# Reworking a helical minibinder against an XRE family regulator

The binder covered a largely hydrophobic surface of strands, helices and loops on its target, an XRE family transcriptional regulator from Pontibacillus yanchengensis. All structures and binding outcomes here were computed, not measured.

Target sequence: MERQWLKDIREAKNMTQKDVANQCYIDRSYYTQIETGNRNPSRYVAINIAKVLNFDPSVFFTEELSSPFQLALQNVPIVIAHSDLDLKYTWIFNRHDDFIDIDAIGKKDTDLANNEGIDKLTALKQRVIDSGISGQCIIKFPLSEGWFNYLVFASPLIDSLGQVTGVATSSINLTNLEPLGVNVIEKT

Starting binder, a 66-residue minibinder: NIREEFNRELQQLADELAPLARALRRLLSSDDSSDEEIQRAIAKVWKQARKIANLIYRFLFFLMNN

Predicted starting complex, target first:
Amino acid sequence: MERQWLKDIREAKNMTQKDVANQCYIDRSYYTQIETGNRNPSRYVAINIAKVLNFDPSVFFTEELSSPFQLALQNVPIVIAHSDLDLKYTWIFNRHDDFIDIDAIGKKDTDLANNEGIDKLTALKQRVIDSGISGQCIIKFPLSEGWFNYLVFASPLIDSLGQVTGVATSSINLTNLEPLGVNVIEKT
Amino acid sequence: NIREEFNRELQQLADELAPLARALRRLLSSDDSSDEEIQRAIAKVWKQARKIANLIYRFLFFLMNN
Repeated sequence: MERQWLKDIREAKNMTQKDVANQCYIDRSYYTQIETGNRNPSRYVAINIAKVLNFDPSVFFTEELSSPFQLALQNVPIVIAHSDLDLKYTWIFNRHDDFIDIDAIGKKDTDLANNEGIDKLTALKQRVIDSGISGQCIIKFPLSEGWFNYLVFASPLIDSLGQVTGVATSSINLTNLEPLGVNVIEKT
Repeated sequence: NIREEFNRELQQLADELAPLARALRRLLSSDDSSDEEIQRAIAKVWKQARKIANLIYRFLFFLMNN
């Protein structure tokens, strides 16, 4: 499968296929085959490409999640993601049906949509990056099927030197839940 | 096999998340809910969401190293 997300990331950084291949110590033809989907990278090469282009190498391996694993998440209303200091996604999983998880890599939420929910999400992420303190908020998004309420948790990504390098989010869709019979809440 | 084990664990965590999220939605819809009740429900949802995220990340790391 063609890896358009990888091409988009490379071009956004103004790098040629040769530039990436050189920095990863591989042949340009090998990199080109990876980008066109004609060849899968080895695990080591995938890590190097991801480092050069600043995304999480697990994006390459998200394609390998088995169909039963993805089906288990089909009814789970959670989106999990990492973003860098520029709020560009470095990893995302289980995004809403209107978006392909891999196509968001290297892009900001404002590159993908423009609405009040995106403004609130951007503000939450920026506050966490600026403060280094986790936060949460309930955000309403206009999606293709109507308005959706999400509970969003955001936590700073911190390197071994204690510096904030980005933000991790977990987003729970509150709107598409079954009505409650109410008496099943556990004390924990 | 290992993929089936991860899938079973994920299914269990997902099944446990749904009632927690529904309980929070009910509290947010009620005029009588206290801020403390809402925050406790949020904390339960967050704890479960972290378990799911960590399981997915562990599985992706397993795939990267094997």

The binder's first helix ran from target P68 and F69 to L177. Its second crossed the strands at target F153 and W91 and ended near F61 and R43. Each step applied one or two replacements to the running best.

## Step 1: R26L and L63G

Binder R26 had no steady target contact, while L63 rested on target F61 and made a backbone hydrogen bond to R43. Engineered into the starting design, the pair roughly preserved predicted binding and was not kept.

Neither new residue held the target. The pose shifted, bringing binder N7 against target A72 and binder M64 against target E64, which may have offset the losses.

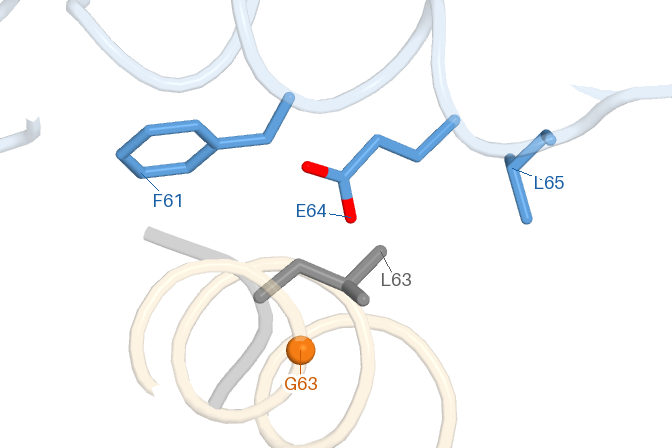
L63G near target F61, E64 and L65, with the old side chain in gray, the new in orange and target residues in blue. Here and below, any dashes link polar atoms that lie close in one sampled model; a bond that most other predictions lack is treated as absent in the text.

## Step 2: L10M and A49N

Binder L10 lay against target F69 and L73, and A49 only grazed target I78 and I172. Carrying both replacements, the design was predicted to bind more strongly and became the running best.

In a shifted pose, binder M10 met target V76, while N49 packed on target F153 and hydrogen-bonded to S170. Asparagine plausibly suited a hydroxyl set among hydrophobic residues, although this step could not separate the two replacements.

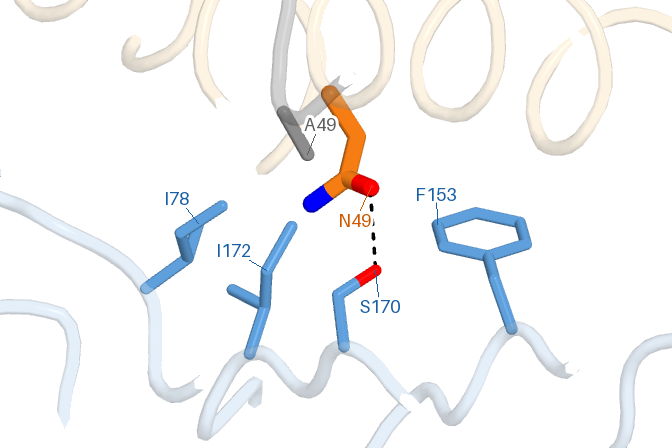
A49N with target I78, F153, S170 and I172.

## Step 3: L17I

Binder L17 touched target P77, I172 and L180. With isoleucine there, predicted binding was looser than for the running best.

I17 kept target P77 and gained I78, but lost I172 and L180 as the pose moved. Isoleucine branches closer to the backbone than leucine, so shape probably mattered here as well as hydrophobicity.

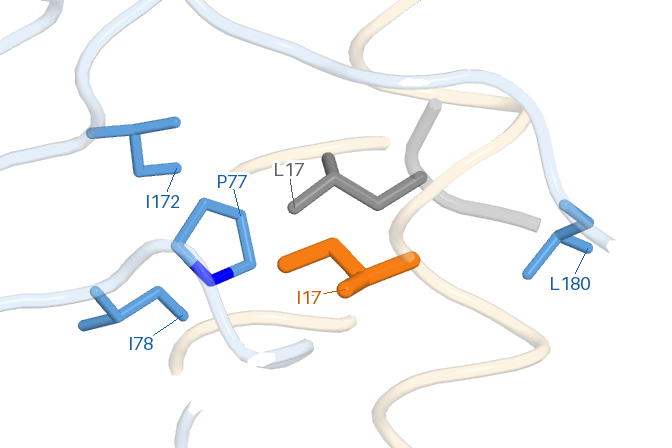
L17I with target P77, I78, I172 and L180.

## Step 4: Q39D

Binder Q39, in the second helix, just brushed target Q136. Computed binding showed essentially no change, and the running best stayed.

The shorter aspartate made no steady contact, suggesting that the glancing touch had contributed little.

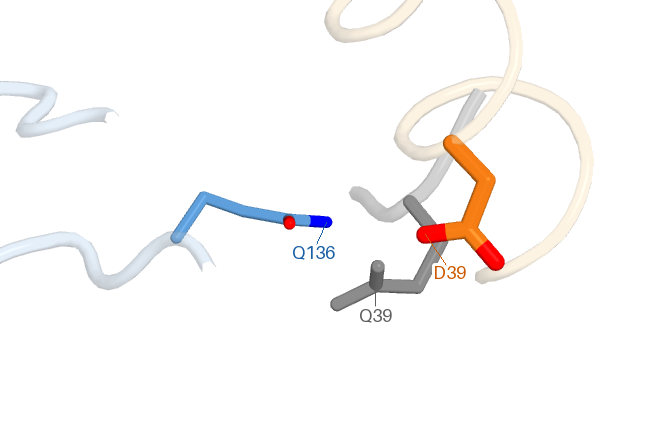
Q39D beside target Q136.

## Step 5: P19Y and V45F

Binder P19 had no lasting partner on the target, and V45 sat against target L151 and F153. Following these replacements, predicted binding was greatly reduced.

Binder Y19 found no partner either. F45 kept target F153 but traded L151 for I172, and the pose shifted. The ring may have been too bulky for a site that fitted valine, though removing proline could also have reshaped the first helix.

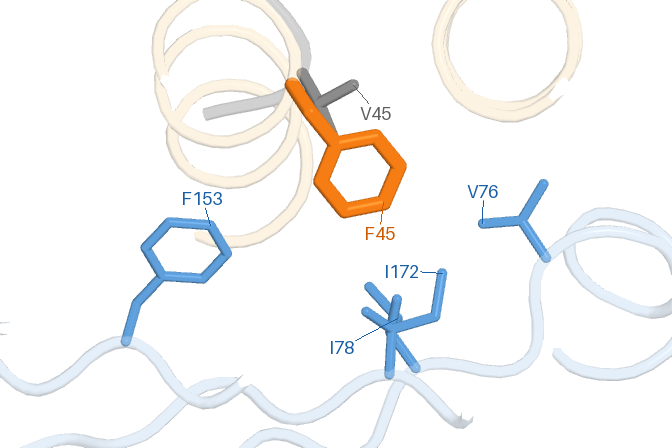
V45F with target V76, I78, F153 and I172, the old binder laid onto the new pose.

## Step 6: R3K and L24Q

Binder R3 leaned on target P68, and L24 on target L174. Predicted engagement of the target fell far below that of the running best.

No reliable pose emerged, so the new contacts were unknown. Lysine retained the positive charge, whereas glutamine put a polar amide where two leucines had met. That made L24Q the likelier cause on chemical grounds alone.

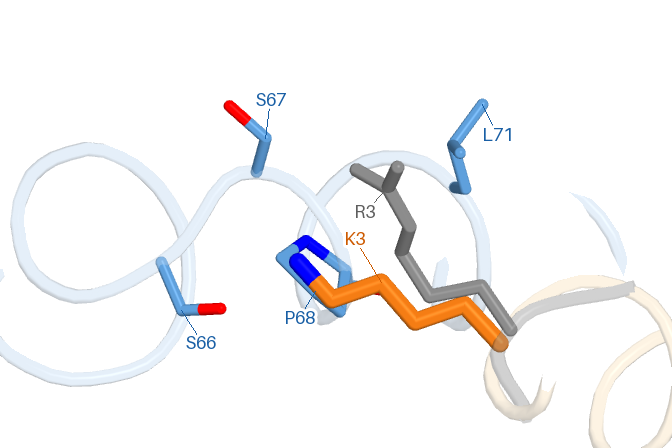
R3K near target S66, S67, P68 and L71, the variant laid onto the earlier pose.

## Step 7: M10F and L24W

Binder M10 contacted target V76, and L24 contacted target L174. Built into the running best, the two aromatics loosened predicted binding sharply.

The binder could not be placed with confidence. Either ring might have crowded the interface. Both changes at binder position 24 were consistent with a preference for a medium aliphatic side chain, but neither was tested alone.

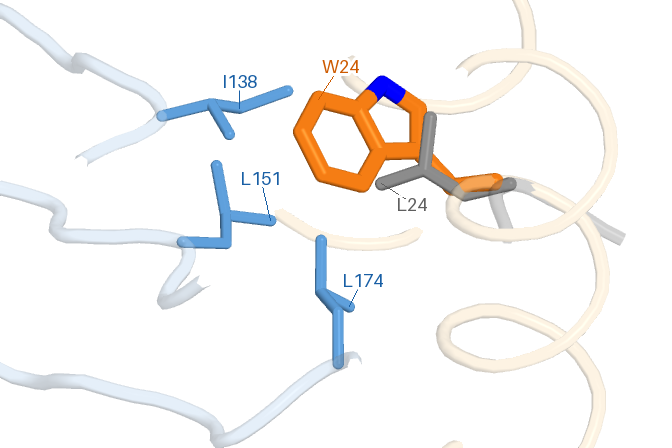
L24W with target I138, L151 and L174, the variant laid onto the earlier pose.

## Step 8: N7D and Y57E

Binder N7 skimmed target A72, while Y57 packed against target H82 and W91 and hydrogen-bonded to H82. Carrying the two acids, the design was predicted to be a weaker binder.

In the altered pose, binder D7 only grazed target P68 and F69, and E57 had no steady contact. Losing tyrosine's combination of ring packing and hydrogen bonding was a plausible cause, though N7D may have contributed.

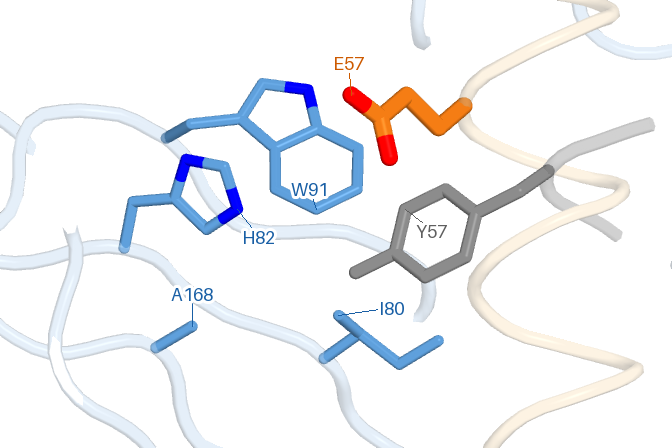
Y57E with target I80, H82, W91 and A168.

## Step 9: A21P and I52R

Binder A21 touched target L177, and I52 lay on target P77 and I78. The variant was modelled as binding far more loosely than the running best.

Its placement was uncertain, and either replacement could have been responsible. Proline breaks a helix's backbone hydrogen bonding, and arginine brought a charge to a nonpolar patch.

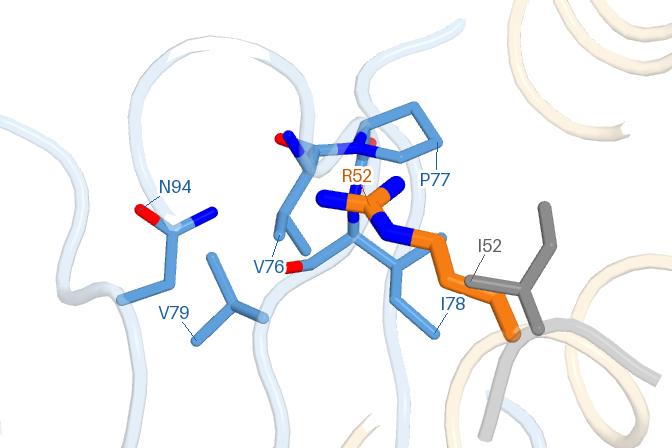
I52R with target V76, P77, I78, V79 and N94, the variant laid onto the earlier pose.

## Step 10: P19Q and R22E

Binder P19 made no steady contact, and R22 rested on target V182. The computed change in binding was a large decrease.

No dependable pose was available to explain it. The charge reversal might have been unfavorable, but both variants lacking binder P19 fared badly, so that proline may have shaped the helix usefully without holding the target.

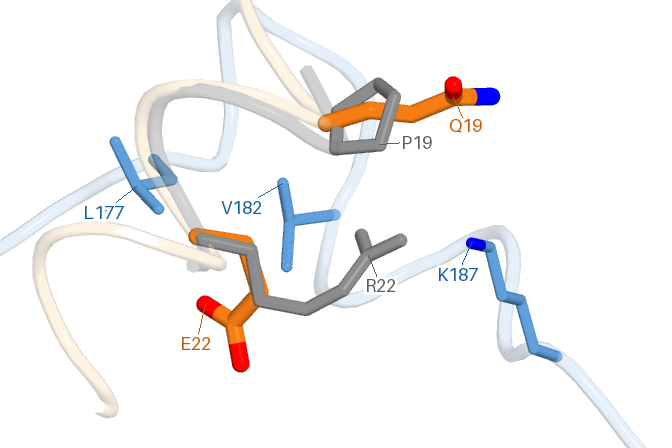
R22E and P19Q with target L177, V182 and K187, the variant laid onto the earlier pose.

## Step 11: L17F and I56F

Binder L17 met target P77, I172 and L180, while I56 met target I78, I80 and F93. After both became phenylalanine, predicted binding was much reduced.

The complex had no convincing arrangement. Both sites were already well packed and may have lacked room for a rigid ring, echoing the sensitivity to shape seen with L17I.

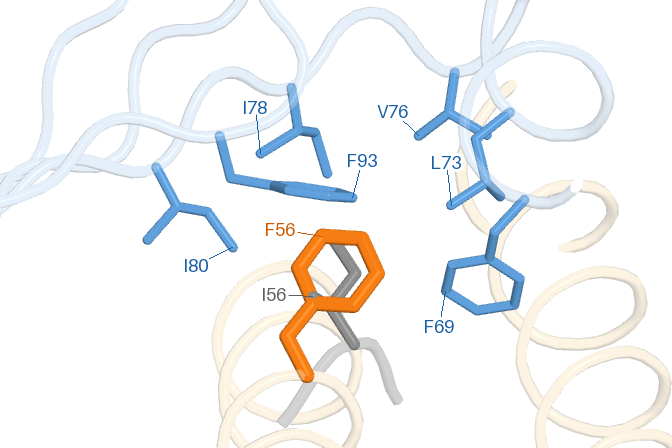
I56F with target F69, L73, V76, I78, I80 and F93.

## Step 12: F6M and W46K

Binder F6 had no steady contact, and W46 lay against target F153. Predicted target engagement improved, and this variant became the running best.

Binder M6 just reached target F69. K46 still packed on target F153 and added a hydrogen bond to Q136, a pairing suited to lysine's hydrocarbon stem and charged tip. The pose also shifted, moving binder M10 from target V76 to F69 and L73 and setting binder Q11 on target A72. Either replacement or this resettling could have supplied the gain.

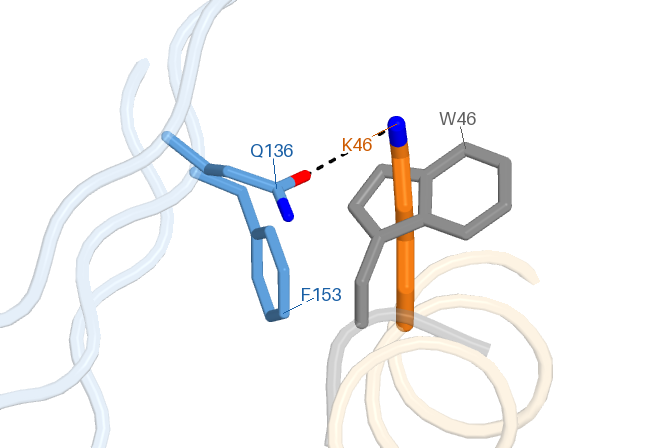
W46K with target Q136 and F153.

## Step 13: I52M and I56L

Binder I52 now packed against target L73 and I78, and I56 against target F69, W91 and F93. Introduced together, the replacements loosened predicted binding.

Binder M52 kept only target I78. L56 gained target L65 and I80 but lost W91, and binder M10 left target L73. Isoleucine's shape may have fitted these sites better, consistent with the other variants there, although no replacement at either was isolated.

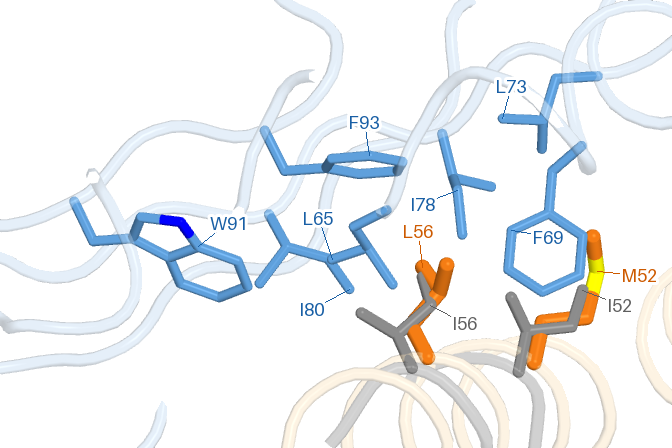
I56L and I52M with target L65, F69, L73, I78, I80, W91 and F93.

## Step 14: R3E and L63I

Binder R3 formed a salt bridge with target E64, and L63 touched target F61 and E64. With both replaced, the design was expected to bind more weakly.

Binder E3 hydrogen-bonded to target S66 instead, and I63 retained only target F61. Binder I56 also lost target F69, and binder L60 lost target L65. Giving up the charge pair was one likely cost, with thinner packing another.

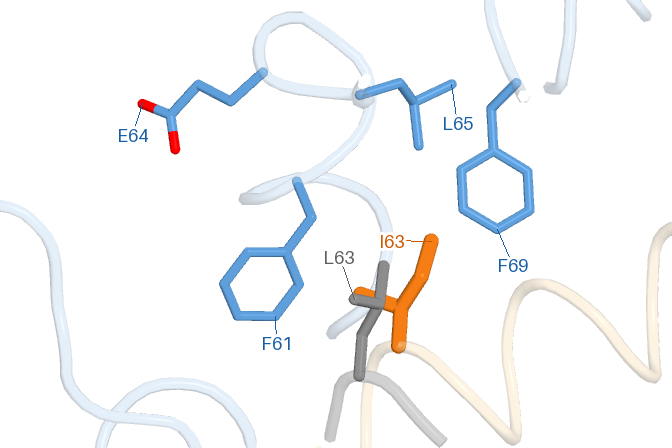
L63I with target F61, E64, L65 and F69.

## Step 15: M6I and L63Q

Binder M6 grazed target F69, while L63 lay on target F61 and E64. Modelled binding came out looser than for the running best.

Binder I6 packed on target F69, but Q63 lost target F61 and scarcely reached E64. Leucine's packing may have mattered in this pose. However, glycine had been tolerated at that position in the starting design, and every change there came with another.

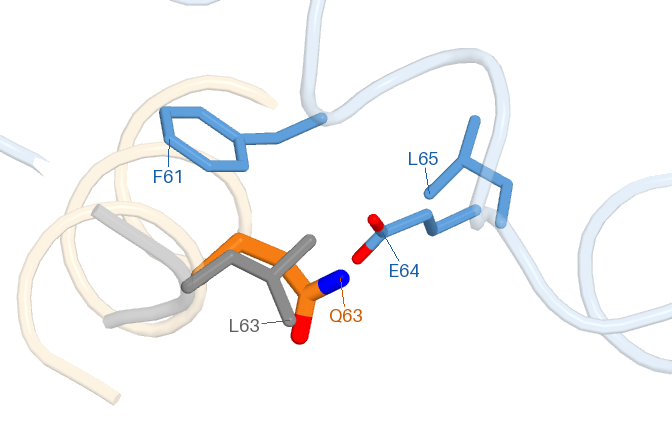
L63Q with target F61, E64 and L65.

## Step 16: R25V

Binder R25 rested on target L177. Its replacement brought an increase in computed binding and gave a new running best.

V25 packed against both target L174 and L177, although binder A21 and L24 gave up their contacts with those leucines. A compact nonpolar side chain probably suited this hydrophobic loop better than a long, charged one.

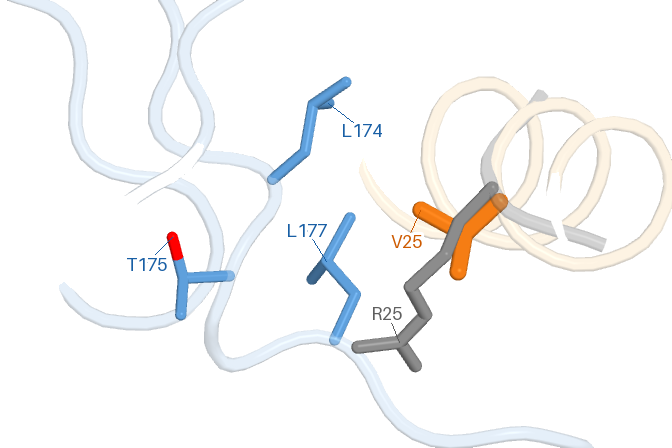
R25V with target L174, T175 and L177.

## Step 17: M10L

Binder M10 lay against target F69 and L73. Following the return to leucine, predicted binding was reduced, so methionine stayed.

L10 kept both partners and added target A72, yet binder A14, I52 and L55 lost target A72, L73 and F69, respectively. New contacts at the far end, including a salt bridge from binder D35 to target K187, evidently did not compensate. Flexible, unbranched methionine may have let its neighbors settle better than leucine or phenylalanine could.

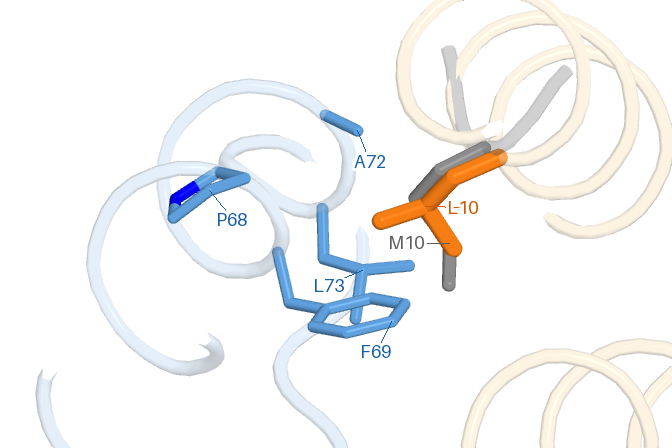
M10L with target P68, F69, A72 and L73.

## The resulting design

The overall best came from step 16 and carried F6M, L10M, R25V, W46K and A49N. It was predicted to bind far better than the start, with a confidently modelled interface.

Final binder: NIREEMNREMQQLADELAPLARALVRLLSSDDSSDEEIQRAIAKVKKQNRKIANLIYRFLFFLMNN

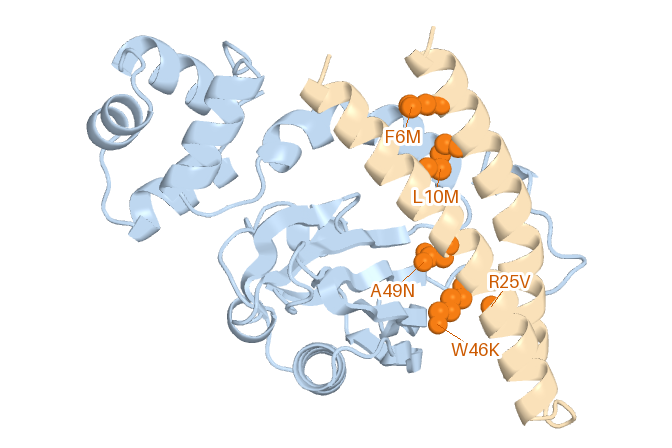
The whole final complex, with the target pale blue, the binder pale orange and side chains differing from the start as orange spheres.

## What the predictions favored on this target

The predictions favored closely fitted hydrophobic side chains. Binder M10, L17, I52 and I56 covered the patch formed by target F69, L73, V76, I78, W91 and F93, while binder V25 met target L174 and L177. Single replacements gave the clearest evidence: methionine over leucine at binder position 10, leucine over isoleucine at 17, and valine over arginine at 25. Binder F59, L60, L63 and M64 extended the packing toward target F61 and L65, though only L63 was varied.

Polar groups appeared useful where they had a partner: binder N49 with target S170, binder Y57 with target H82, and binder R3 with target E64. Binder V45 and K46 joined N49 on target F153, but the lysine's bond to target Q136 was not seen in the final model. Support for these positions came only from paired replacements.

With the same caveat, the predictions argued against aromatic bulk at binder positions 10, 17, 24, 45 and 56, polar or charged residues at 24 and 52, and acids at 3, 22 and 57. They also favored leaving the first helix's proline at 19 and adding none at 21.